Researcher: The surface this binder covers is a largely hydrophobic stretch of helices, edged by loops and polar side chains, on an LmbU family transcriptional regulator from Streptomycetaceae. The binder is an 83-residue minibinder that lays two helices across it.

Target: MPKPMPTPPVRRAAPTGGPFHPGRPGAEGAAQALPTSLRLPPDLPLDAWLRIGGRLQSTANSFAWWAGDWLIHGSTSYPGRYREAIAGTSLGYQTLRNYAWVARKFEPARRRANLSFQHHQEVAALPPEEQERWLDRATEARWPRSELRRRLRGRSAPSTTRLQFDLPDDRWAAWQQAAGRADTDLPTWLTHLADRAAAEA

Starting binder: DKEKYYAKKFEYFLEEFGKFRLELSRLLEKIPDSKDPEEYKKYFKEFAELFESFNKLSDEFDDFWEEAKRDLKKKRKKEKKKS

Modeller: Every structure and binding outcome here comes from computation, with no experimental data behind it. Each candidate is built on the incumbent, the best design so far, and compared with it.

Researcher: Binder Y40, on the second helix, rests against target R81. With Y40→F, would the complex be more or less stable?

Modeller: More stable, by prediction, so this becomes the incumbent. The pose shifts, F40 settles against target Y82, A85 and I86, and binder F44 reaches target L71 and T89. Losing the hydroxyl probably lets the ring sit in a more hydrophobic spot.

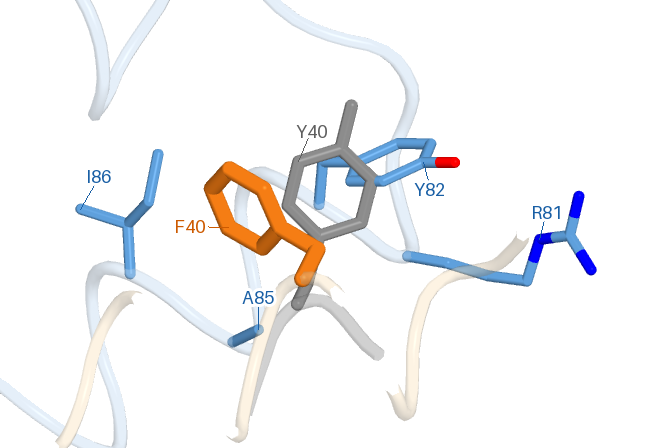
Y40→F beside target R81, Y82, A85 and I86, with the old side chain gray, the new one orange and target residues blue. Dashes in these pictures mark polar contacts in a single prediction; the discussion ignores those that don't recur across predictions.

Researcher: Binder D63, further along that helix, now only grazes target R145. Before I order D63→E, does it hurt binding?

Modeller: No, it is predicted to be essentially neutral, and D63 stays. E63 finds no lasting partner, so extra reach alone seems insufficient to secure a salt bridge.

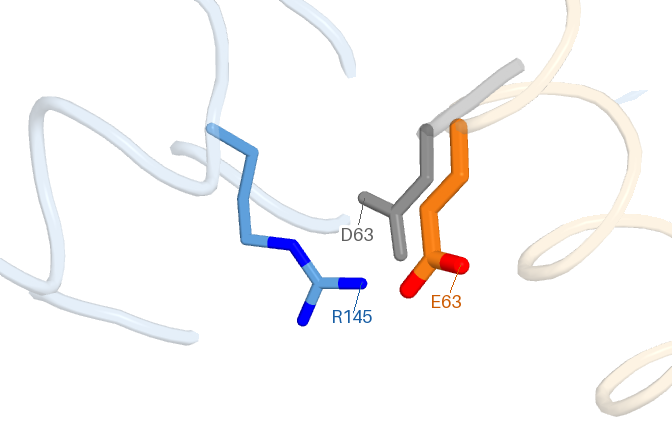
D63→E with target R145.

Researcher: Binder G18, on the first helix, has only slight contact with target F20 and T36. Does G18→Y make a weaker binder?

Modeller: Not weaker, just equivalent in the model, so it isn't kept. Y18 lies against target P35 and T36 and hydrogen-bonds to the P35 backbone. Some packing by the binder's second helix disappears, which may cancel the benefit.

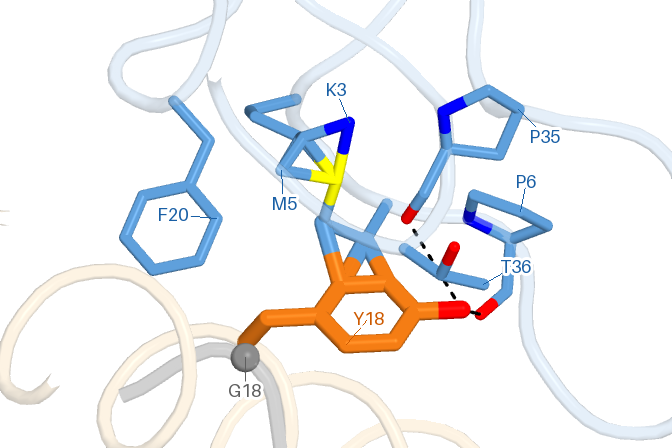
G18→Y near target F20, P35 and T36.

Researcher: Binder L14, on the first helix, contacts target L38, while D62, on the second, hydrogen-bonds to target Q57. Assume L14→I/D62→E. Is binding predicted to drop?

Modeller: No, it's predicted to rise, and both edits carry forward. I14 merely brushes target T36 and L56. E62 lies along target Q57 and Q118 and hydrogen-bonds to S116 and Q118. The longer side chain plausibly reaches this polar patch better, but neither edit is tried alone, so the credit can't be assigned.

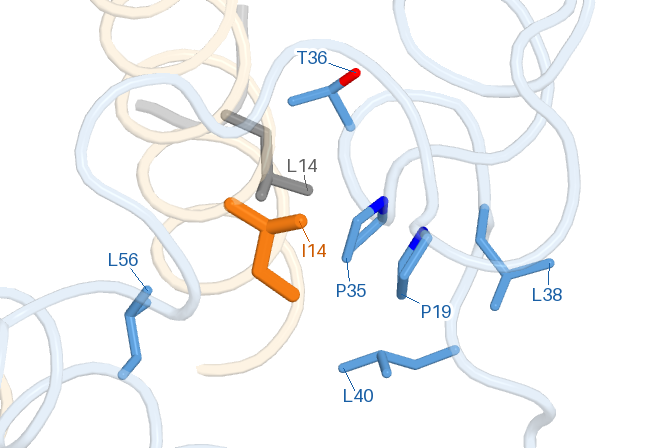
L14→I among target T36, L38 and L56.

Researcher: Binder F44, on the second helix, nestles among target W70, L71, I86, T89 and L96. Is F44→G a gain, a loss or neutral?

Modeller: A large predicted loss, so F44 stays. Glycine hardly meets target A85 and Y93, and binder F40 loses target Y82 and I86. Removing the ring likely leaves a hydrophobic pocket empty, and glycine also tends to loosen helices.

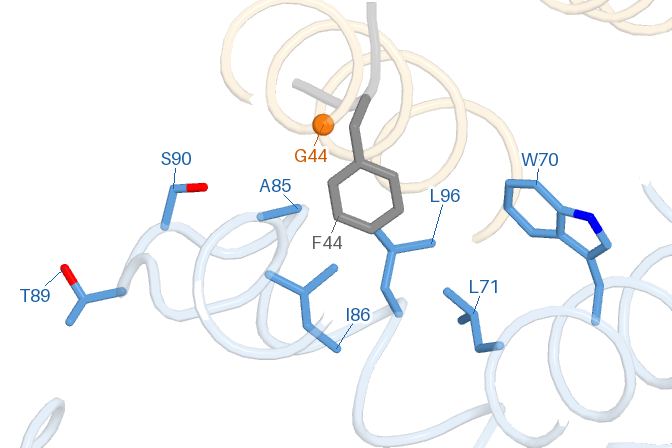
F44→G amid target W70, L71, I86, T89 and L96.

Researcher: The binder's F20, on the first helix, leans on target F63. Would F20→L make the complex more or less stable?

Modeller: Far less stable, as predicted, and the incumbent stands. No reliable bound arrangement emerges, so there are no new contacts to read. The aromatic ring may matter for meeting F63 or for supporting the binder's own fold.

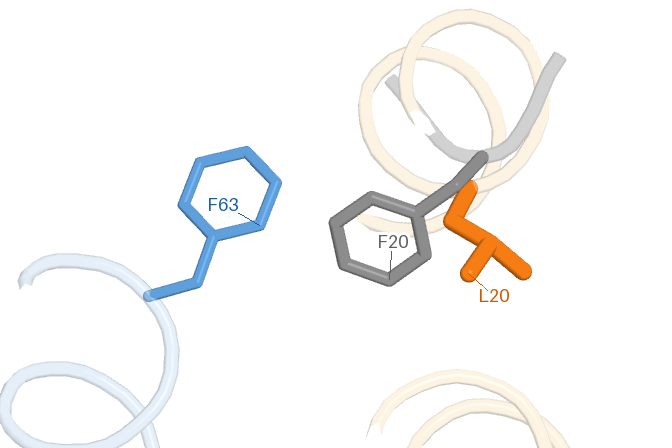
Binder F20→L with target F63.

Researcher: Binder F61, on the second helix, covers target G53, L56 and Q57. Would F61→H hurt binding?

Modeller: Yes, predicted binding suffers, and the edit is dropped. H61 keeps L56 and Q57 and hydrogen-bonds to the latter, but loses G53. A smaller, more polar ring probably covers this patch less well.

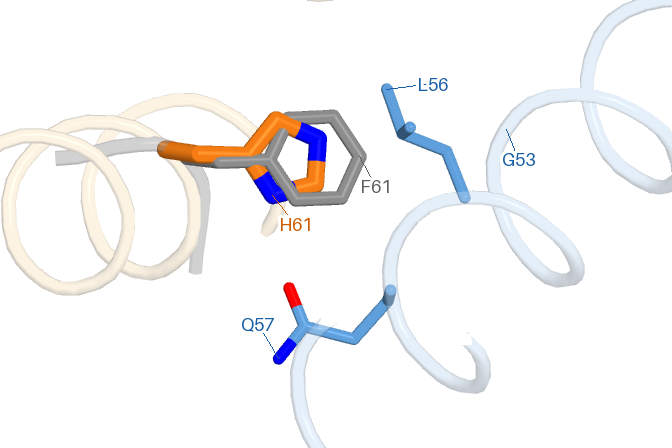
F61→H beside target G53, L56 and Q57.

Researcher: Binder K73, late in the second helix, has no persistent contact with the target. Does K73→A weaken binding?

Modeller: The prediction is equivalent, so nothing changes. Alanine has no regular partner either, suggesting that this position contributes little to the interface.

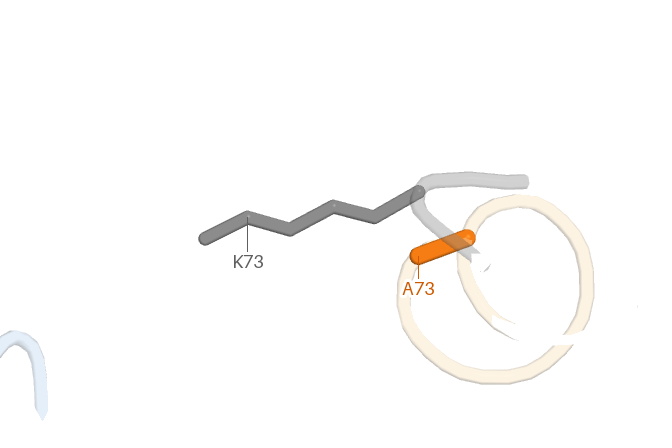
K73→A, with the old binder laid onto the new pose and no target residue close enough to draw.

Researcher: Binder E11, on the first helix, skims target R39 and L40, and binder F40 sits on target Y82, A85 and I86. With E11→I/F40→L, is binding predicted to drop?

Modeller: Yes, predicted to drop steeply, and neither edit is kept. I11 just grazes target L38, and the binder's L40 retains only Y82. Leucine may fill the site less well than a ring, though the edit at position 11 could share the blame.

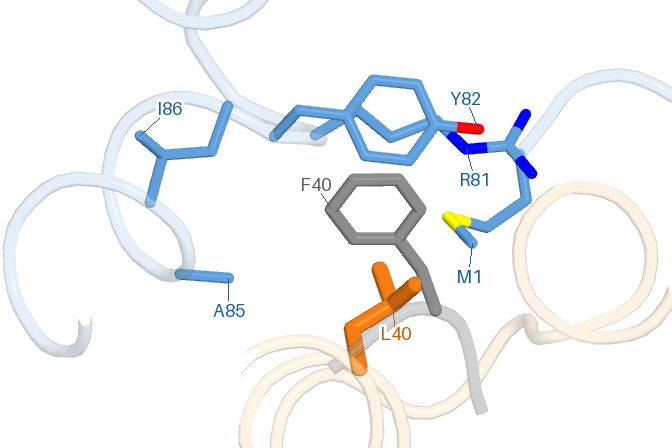
Binder F40→L near target R81, Y82, A85 and I86.

Researcher: Back to binder F20, which rests on target F63. How would you label F20→P?

Modeller: A large predicted loss, so phenylalanine remains. Again the model cannot place the binder with confidence. Proline disrupts helices, but leucine fares badly too, so the missing ring is a plausible common cause.

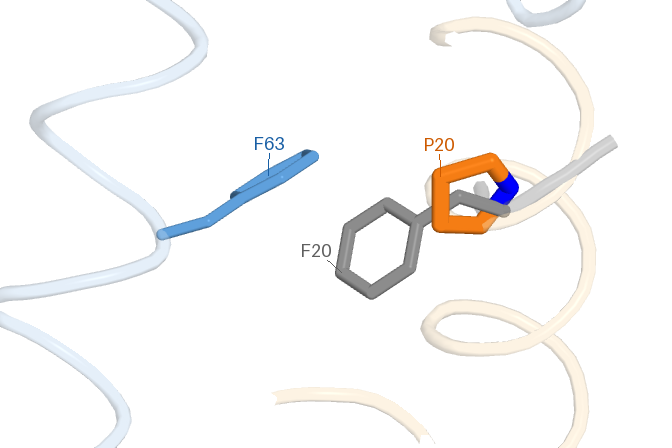
Binder F20→P with target F63.

Researcher: Binder F61 still lies over target G53, L56 and Q57. If F61→Y goes in, is the complex more or less stable?

Modeller: More stable in the prediction, making this the incumbent. Y61 keeps its packing with L56 and Q57 and hydrogen-bonds to the G53 backbone. Unlike histidine, tyrosine preserves the full-sized ring while adding a polar group, which likely suits the accessible backbone at a glycine.

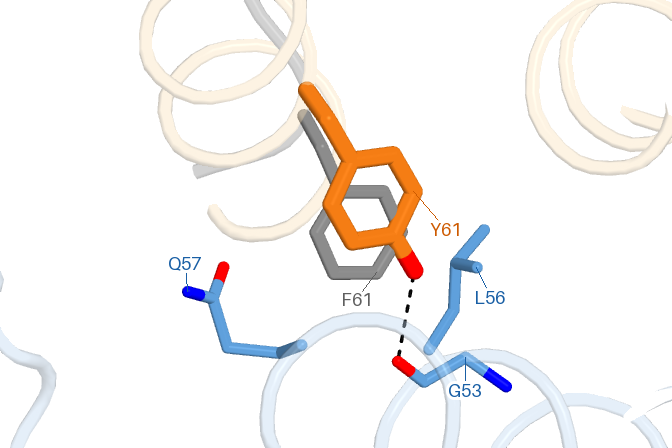
F61→Y beside target G53, L56 and Q57.

Researcher: Binder F17, on the first helix, fits against target L56 and A60. Before I order F17→W, does it hurt binding?

Modeller: Yes, predicted binding suffers badly, and F17 stays. W17 spreads over target P19, F20, T59, A60 and F63, but leaves L56, while binder F47 and F51 lose target W66. Although it touches more, the bulkier ring may disturb the surrounding fit.

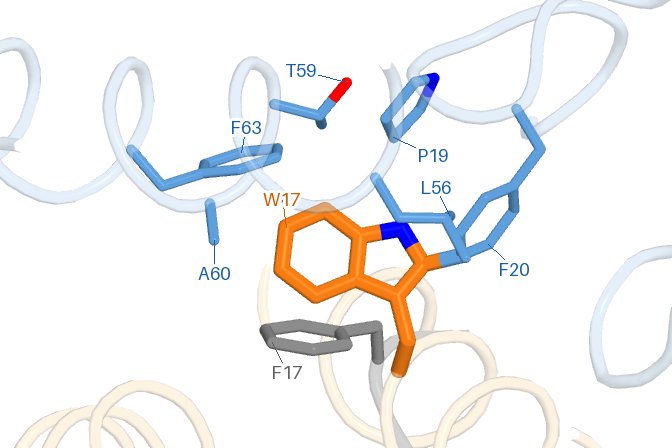
F17→W among target P19, F20, L56, T59, A60 and F63.

Researcher: On the binder's second helix, E52 contacts target G92 and hydrogen-bonds to T95 and the backbones of Q94 and T95. Binder E62 lies along target Q57 and bonds to S116 and Q118. Does E52→Y/E62→Q make a weaker binder?

Modeller: Just equivalent, by prediction, so the incumbent holds. Y52 trades its hydrogen bonds for packing on target L91 and G92, and Q62 still bonds to S116 and Q118. The charge at 62 may be dispensable, though the edits could be offsetting each other.

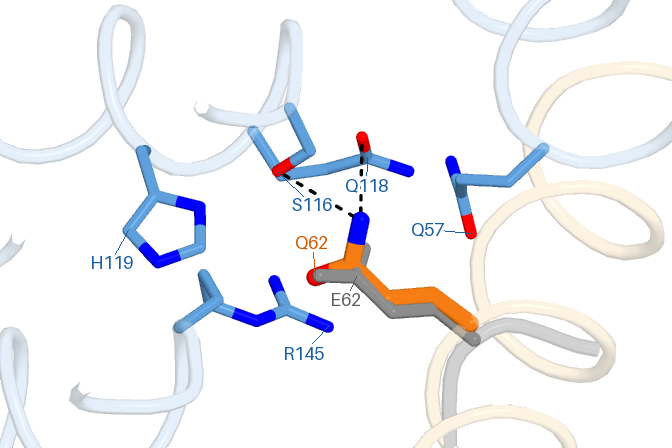
E62→Q near target Q57, S116 and Q118.

Researcher: Binder N55, midway along the second helix, touches target T95 and hydrogen-bonds to Y99. Assuming N55→D, is binding predicted to drop?

Modeller: No, predicted to stay level, and N55 remains. Aspartate preserves those contacts, presumably because it has a similar shape and can also accept a hydrogen bond from tyrosine.

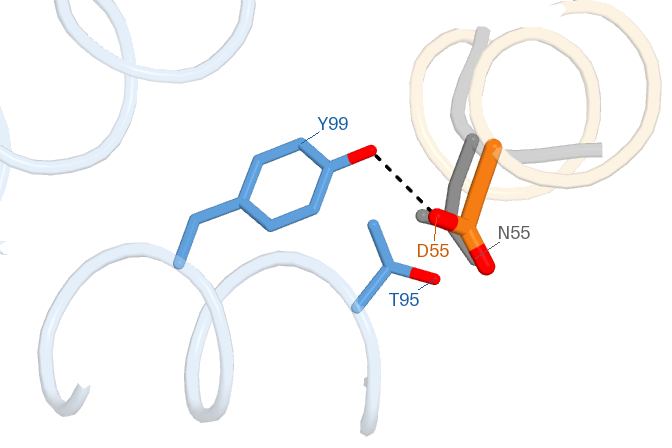
N55→D with target T95 and Y99.

Researcher: Binder E11 now lies against target R39 and L40 and hydrogen-bonds to the L40 backbone. Binder K45, on the second helix, touches target T89. Is E11→L/K45→A a gain, a loss or neutral?

Modeller: A predicted loss, so both are set aside. L11 keeps only its packing with target L40, and A45 scarcely reaches target Y93. The missing hydrogen bond or the shortened side chain at 45 could be responsible, and this candidate can't separate them.

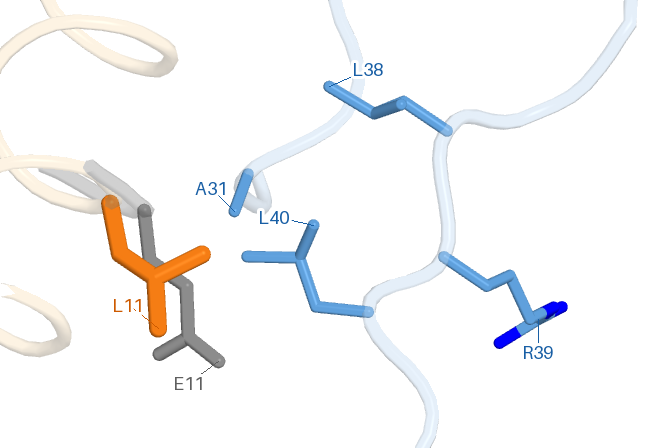
E11→L near target L38, R39 and L40.

Researcher: Binder W65, on the second helix, spans target L50, G53, G54 and Q57. Would W65→Y leave the complex more or less stable?

Modeller: About equally stable in the model, so it isn't adopted. Y65 covers much of the same patch and hydrogen-bonds to the L50 and G54 backbones, perhaps compensating for its smaller ring. Binder E11 also loses its backbone bond here, which suggests that bond isn't essential.

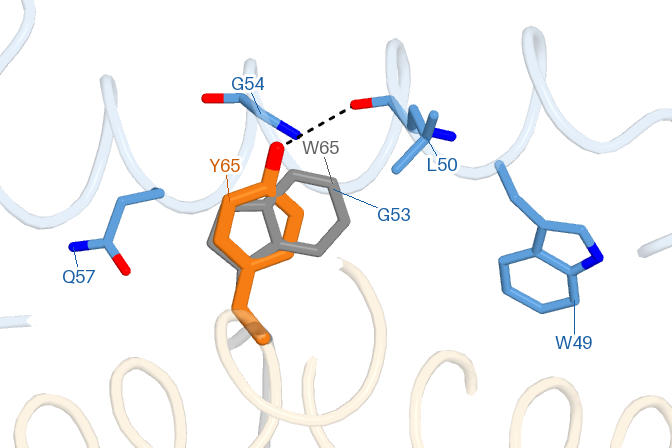
W65→Y near target L50, G53, G54 and Q57.

Researcher: Which design comes out best overall?

Modeller: The one carrying L14→I/Y40→F/F61→Y/D62→E. Its predicted binding is far better than the starting design's, and its interface is modelled with confidence.

Final binder: DKEKYYAKKFEYFIEEFGKFRLELSRLLEKIPDSKDPEEFKKYFKEFAELFESFNKLSDEYEDFWEEAKRDLKKKRKKEKKKS

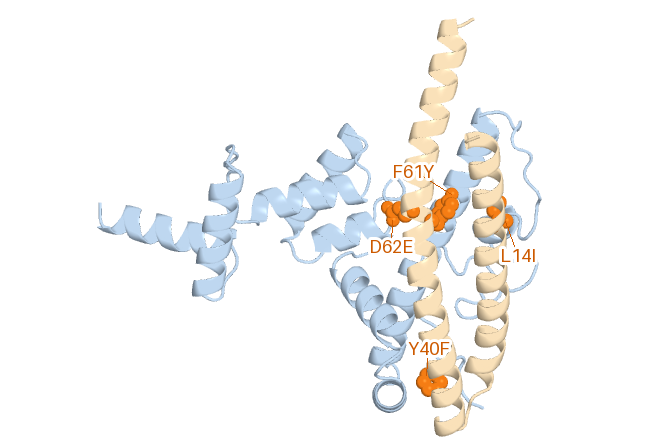
The final complex, with the target pale blue, the binder pale orange and side chains that differ from the start as orange spheres.

Researcher: So what does this target want from a binder?

Modeller: The predictions favor well-fitted aromatic rings along its hydrophobic surface. That means phenylalanine at binder 17 against target L56 and A60, at 20 against target F63, at 40 by target Y82 and A85, and at 44 in the pocket around target W70, L71 and I86. Binder F47, F51 and F54 also pack along this surface, though no candidate varies them. Position 61 does best with tyrosine bonding to the target's G53 backbone, and 65 accepts tryptophan or tyrosine.

At the polar edge, they favor a long hydrogen-bonding side chain at binder 62 for target S116 and Q118, with the caveat that this position only changes alongside others. Asparagine or aspartate serves at 55 for target Y99.

They argue against removing the ring at binder 20 or 44, enlarging 17 to tryptophan, or putting histidine at 61. Both candidates with a hydrophobic residue at 11 also fare worse, though each carries another edit. Added contacts alone, as at 18, need not improve predicted binding.